# A nanobody interface with ferrous iron transport protein A

The target is ferrous iron transport protein A from Microthrixaceae, or possibly one domain of it. The binding site spans its N-terminal segment, several strands and adjoining loops.

Target sequence: MAPRIITPADEARDIVKNDVVELIEDLPGIPAGTLGKVMMVTGFTWVRFNVLFTNGVNIGQIDRAKLRLLTKDEAKAARKAVRAA

Starting nanobody (VHH) sequence: QVQLVESGGGLVQPGGSLRLSCAASGFSISGSNVMEIGWFRQAPGQGLEAVAAIIGFNNSIYYADSVKGRFTISRDNSKNTLYLQMNSLRAEDTAVYYCAAILRNPRLPGSYDEYWGQGTLVTVSS

The predicted pose of the binder on its target:
Amino acid sequence: MAPRIITPADEARDIVKNDVVELIEDLPGIPAGTLGKVMMVTGFTWVRFNVLFTNGVNIGQIDRAKLRLLTKDEAKAARKAVRAA
Amino acid sequence: QVQLVESGGGLVQPGGSLRLSCAASGFSISGSNVMEIGWFRQAPGQGLEAVAAIIGFNNSIYYADSVKGRFTISRDNSKNTLYLQMNSLRAEDTAVYYCAAILRNPRLPGSYDEYWGQGTLVTVSS
Repeated sequence: MAPRIITPADEARDIVKNDVVELIEDLPGIPAGTLGKVMMVTGFTWVRFNVLFTNGVNIGQIDRAKLRLLTKDEAKAARKAVRAA
Repeated sequence: QVQLVESGGGLVQPGGSLRLSCAASGFSISGSNVMEIGWFRQAPGQGLEAVAAIIGFNNSIYYADSVKGRFTISRDNSKNTLYLQMNSLRAEDTAVYYCAAILRNPRLPGSYDEYWGQGTLVTVSS
């Protein structure tokens, strides 16, 4: 188990695995506004995310700045939509 | 079978220089599976601090503000070794220095593993 690393990247760790997020900037083939589920969080000095989007595409290496963490109420509704997709 | 082994630590006077080496085995230090590799340090009674790192996806380099202009991270692919050149050393640079890497797990796509070296002690004494 690696010790906790103190970096500027610690602020991005408010998003964890299984959180529901919204893409706030276009990615190839995935427009801003698309919802997804965080499948993995990784990084030492740069925290980045693998997200499974509602269109079925899993994109990795996504920066925290491109994601909006949904509220509990939003996430509840969105999890139903992500699963149905 | 992945290993990271640090060397080059020791006692040095303020203003001096040291070069740390991190010999990697079980993976290529410049391979596409390397997500991030770098140097981290822990002073007595302190948390672990990132010193310098190379982010594999775009080869960008991170330096802690406290070491910018004084430390340089580099790789030698022929020796499969990561280096940290430390110049203008100060007492506050005294720490155990660790080499660490995040590698893509080849058996579980989308999964990553962290690997850490044993550490090498750097003491900067006035």

All structures and binding outcomes here are computed, not measured. Residues are numbered sequentially along each chain, not by an antibody scheme. Every mutation is made in the binder, on the running best, which is initially the starting sequence.

## The CDR2 aromatics

Imagine a variant that differs from the running best only by Y62F. How would its affinity compare?

Result: Predicted affinity is comparable, and Tyr62 stays. Either ring at this CDR2 position rests against target Pro8 and Thr45, suggesting that the hydroxyl adds little.

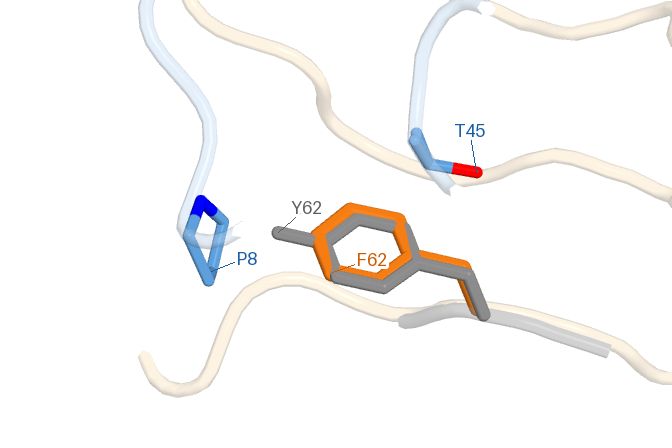
Y62F beside target Pro8 and Thr45, with the old side chain gray, the new one orange and target residues blue. Here and below, any dashes link polar atoms that lie close in one sampled model; some don't hold up in repeat predictions, and the text doesn't count them.

Give a verdict on Y62M: tighter, looser or the same binding?

Result: Looser, by prediction, so Tyr62 stays. The variant cannot be placed reliably, leaving its contacts unknown. Since phenylalanine is tolerated, a flat ring may suit target Pro8 and Thr45 better than a flexible chain.

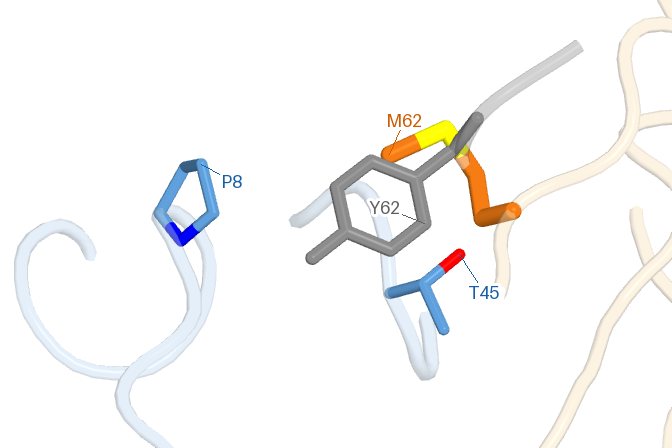
Y62M with target Pro8 and Thr45.

What effect does F57S have on affinity?

Result: No discernible effect is predicted, and the mutation is not kept. Phe57 in CDR2 lies against target Trp46, while the serine variant's pose is uncertain. The contacts do not explain why losing the ring costs so little.

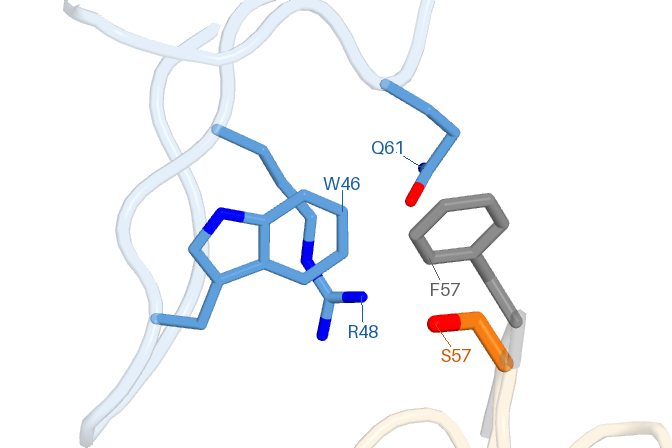
F57S with target Trp46, Arg48 and Gln61.

## Around the target's aromatic loop

Suppose the only mutation is M35D, in CDR1. How would affinity compare?

Result: Predicted affinity is higher, and this variant becomes the running best. Met35 makes a backbone hydrogen bond with target Arg48. Asp35 instead forms a salt bridge with that arginine and a hydrogen bond to target Thr42, so a short acidic side chain appears to suit this polar, positively charged spot.

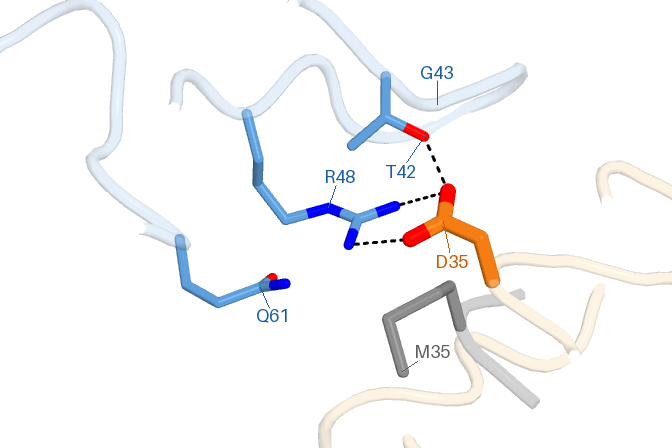
M35D with target Thr42, Gly43, Arg48 and Gln61.

Do Y62L and E114D together make binding tighter, looser or the same?

Result: Looser, as modelled, and neither is kept. Leu62 only grazes target Thr45 and Trp46, where tyrosine sits against Pro8 and Thr45. Asp114 in CDR3 preserves glutamate's contact with target Phe44, while framework Phe40 trades target Ile5 for Thr45. The missing ring is a plausible cause, but the two effects cannot be separated.

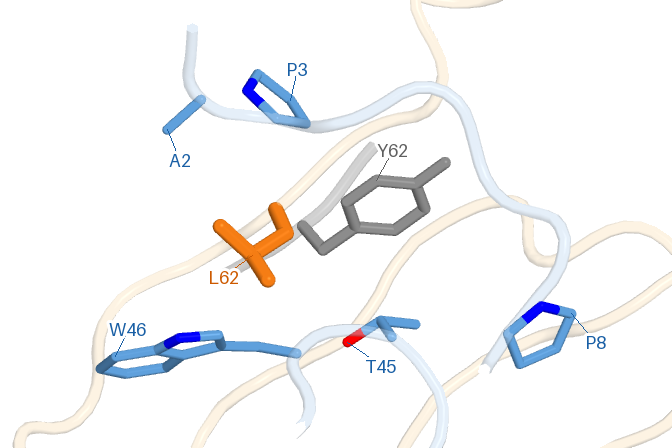
Y62L with target Pro8, Thr45 and Trp46 among the residues shown.

How does I102W, in CDR3, affect affinity?

Result: Predicted affinity decreases, and Ile102 stays. Isoleucine fits against target Gly43 and Phe44. Tryptophan may be too bulky there, although no dependable structure of the variant is available to show this.

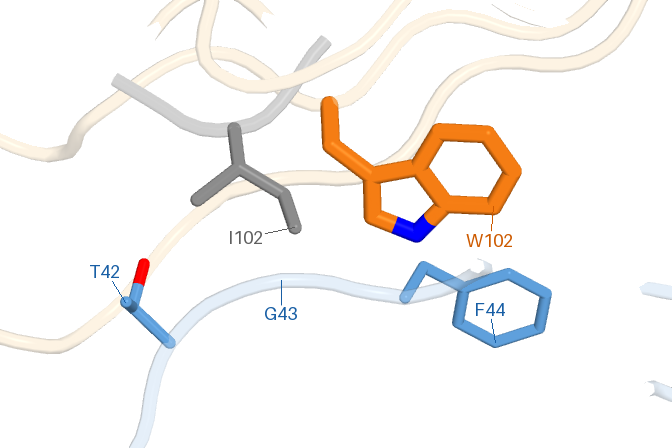
I102W with target Thr42, Gly43 and Phe44.

## The target's strands

Picture the running best with just G110F added. How would its affinity compare?

Result: Computed affinity is higher, and Phe110 joins Asp35 in the running best. Gly110 in CDR3 hardly reaches target Met40, whereas the ring lies across Met39, Met40, Asn50 and Asn58 of the target. Binder Ile55 also gains contact with target Arg48. Covering more of this partly hydrophobic surface probably accounts for the gain.

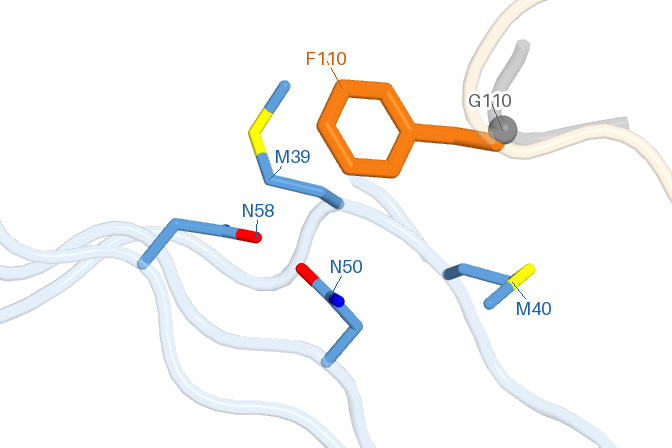
G110F with target Met39, Met40, Asn50 and Asn58.

What is the verdict on D35E: tighter, looser or the same?

Result: Looser binding is predicted, so Asp35 stays. Glutamate retains the salt bridge to target Arg48 and adds a backbone hydrogen bond with it, but loses aspartate's hydrogen bond and packing with target Thr42. Binder Ile55 also leaves Arg48. Length evidently matters alongside charge.

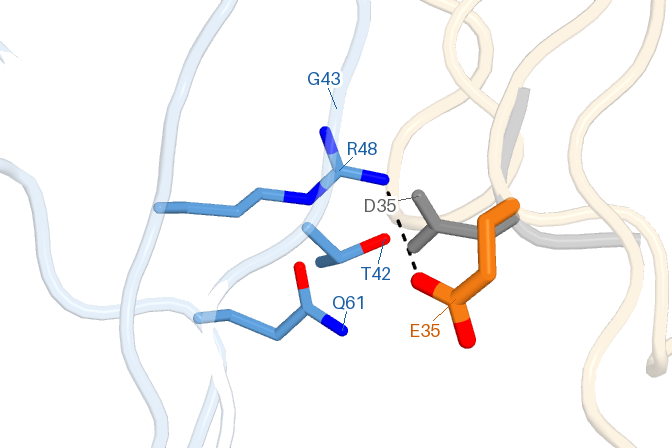
D35E with target Thr42, Gly43, Arg48 and Gln61.

## Beside target Trp46 and Phe44

What does N58W, in the binder's CDR2, do to affinity?

Result: Modelled affinity decreases, and the mutation is dropped. Asparagine only brushes target Trp46. The new tryptophan packs against it, but binder Phe57 loses its own contact there. Since F57S is tolerated, that loss alone may not explain the decline.

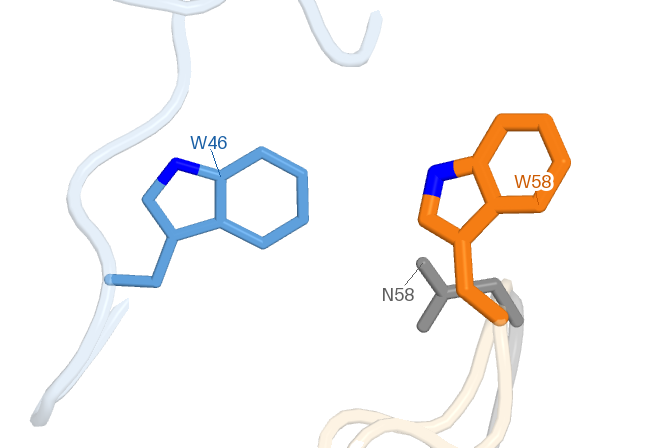
N58W with target Trp46.

Imagine changing only Ala100 in CDR3, with A100V. How would affinity compare?

Result: Predicted affinity is far lower, and Ala100 stays. Both side chains touch target Phe44, but with valine, framework Phe40 and Trp116 lose target Ile5, and framework Leu48 loses its backbone hydrogen bond to target Ile6. Extra bulk in a snug space may dislodge the target's N-terminal segment.

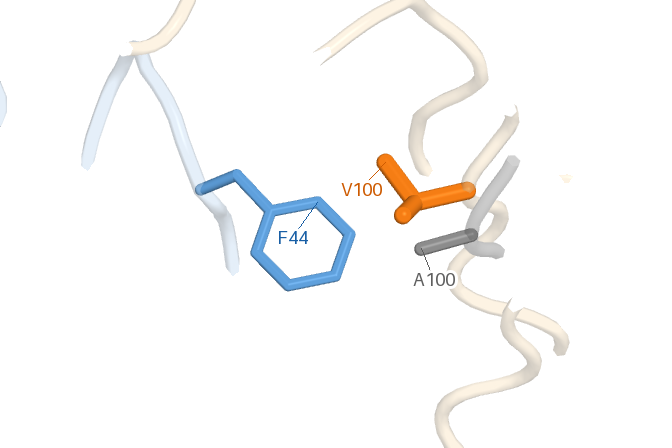
A100V with target Phe44.

Is binding tighter, looser or the same with I102Y?

Result: Looser, by prediction, so Ile102 remains. Tyrosine meets the same target residues, Gly43 and Phe44, so the contacts offer no explanation. Taken with I102W, the outcome suggests that large aromatics fit poorly here.

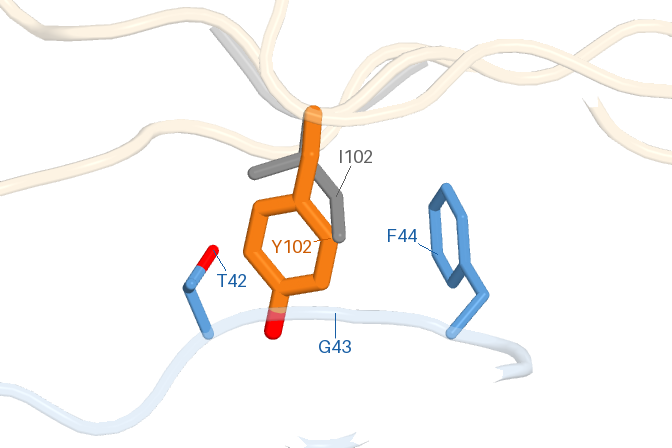
I102Y with target Thr42, Gly43 and Phe44.

What is the effect of I102M on affinity?

Result: No discernible change is predicted, and the running best stands. Methionine keeps the contacts with target Gly43 and Phe44 and reaches Thr42, while binder Asp35 gains a hydrogen bond to the Gly43 backbone. A flexible, nonaromatic chain seems to fit, though its extra contacts bring no clear benefit.

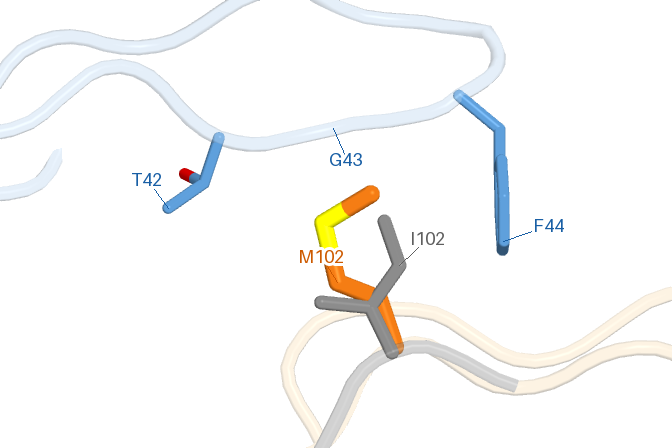
I102M with target Thr42, Gly43 and Phe44.

## Across the three CDRs

Consider a variant carrying both N58S and Y62A. How would its affinity compare?

Result: Expected affinity is lower, and neither mutation is kept. Both positions lose their target contacts, Asn58's light touch on Trp46 and Tyr62's packing on Thr45. Binder Ala53 now meets Thr45, but the framework loses its packing on target Ile5 and its backbone bond to Ile6. This fits a preference for a ring at position 62, although N58S may contribute.

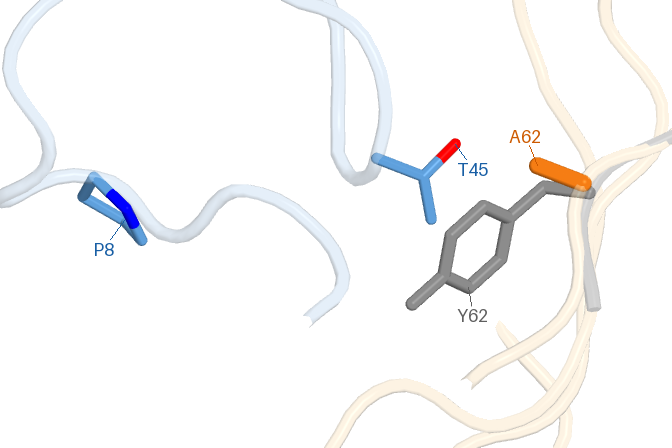
Y62A with target Pro8 and Thr45.

Give a verdict on Y112P, in CDR3: tighter, looser or the same?

Result: About the same, as computed, and Tyr112 stays. Tyrosine covers target Met40 and Thr42, proline only Met40. Target Arg48 loses its salt bridges to binder Asp35 and Glu36 and its contact with Ile55. New contacts may compensate, as Asp35 gains a backbone hydrogen bond with Arg48 and binder Arg104 reaches Met40.

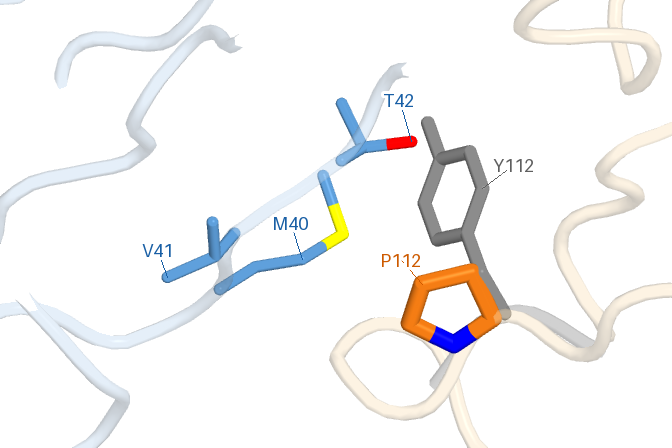
Y112P with target Met40, Val41 and Thr42.

How does affinity respond to E36W, in CDR1?

Result: Predicted affinity falls sharply, and Glu36 stays. Glutamate hydrogen-bonds to the backbone of target Phe44 and Thr45 and to the Thr45 side chain, rests against Phe44 and forms a salt bridge with Arg48. The variant has no trustworthy pose, but a bulky, uncharged indole is unlikely to reproduce that network.

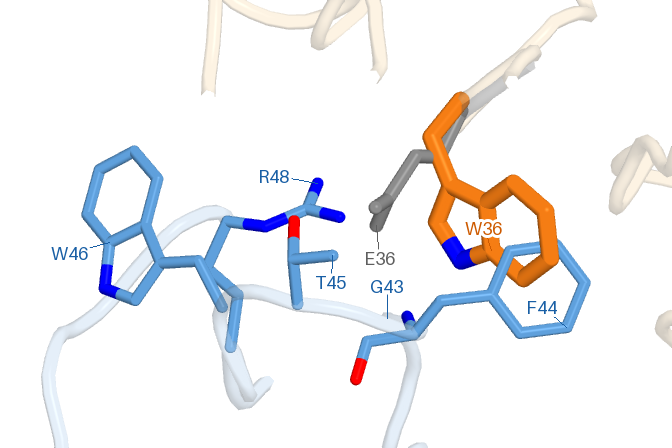
E36W laid onto the earlier design's pose, with target Phe44, Thr45 and Arg48 among the residues shown.

Imagine adding S30G and R104L together. How would affinity compare?

Result: Predicted affinity is higher, and both enter the running best. Position 30 in CDR1 has no lasting target contact before or after. In CDR3, Leu104 settles against target Met40, where arginine has no stable partner. Binder Phe110 gives up Met40, and Tyr112 gains a hydrogen bond to the backbone of target Val41. Leucine's hydrophobic contact may help, but neither mutation is tested alone.

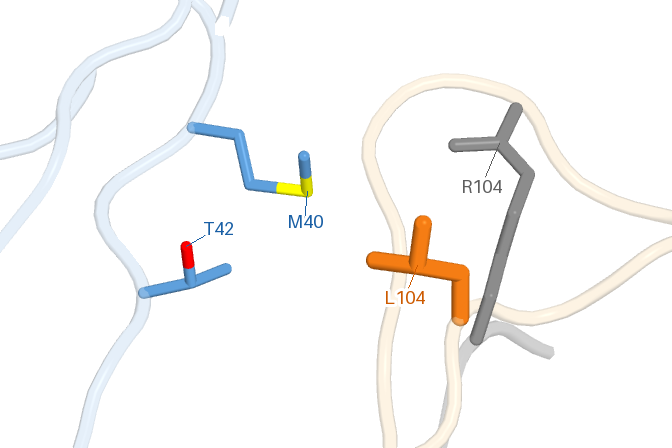
R104L with target Met40 and Thr42.

## The whole interface

The best design overall carries S30G, M35D, R104L and G110F, and is predicted to bind far better than the start.

Final sequence: QVQLVESGGGLVQPGGSLRLSCAASGFSIGGSNVDEIGWFRQAPGQGLEAVAAIIGFNNSIYYADSVKGRFTISRDNSKNTLYLQMNSLRAEDTAVYYCAAILLNPRLPFSYDEYWGQGTLVTVSS

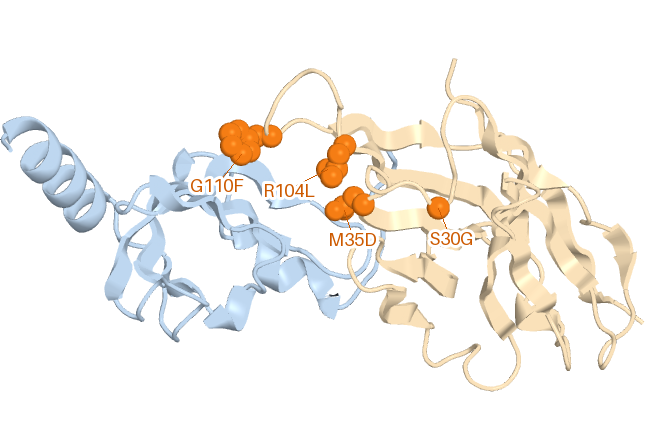
The final complex, with the target pale blue, the binder pale orange and side chains that differ from the start as orange spheres.

The predictions favor a binder with two acids facing target Arg48: a short aspartate at position 35 that also reaches Thr42, and a glutamate at 36 that hydrogen-bonds to the target's loop. Against target Phe44, they favor a small alanine at binder position 100 and isoleucine or methionine at 102. Framework Phe40, Leu48 and Trp116 hold the target's N-terminal segment.

They also favor tyrosine or phenylalanine at binder position 62, beside target Thr45, and hydrophobic cover of the strands from Phe110, possibly helped by Leu104. Binder positions 57 and 112 each tolerate the one replacement tried. The changes to avoid, by these predictions, are above all valine at 100 and tryptophan at 36, followed by large aromatics at 102, tryptophan at 58, a longer acid at 35 and loss of the ring at 62.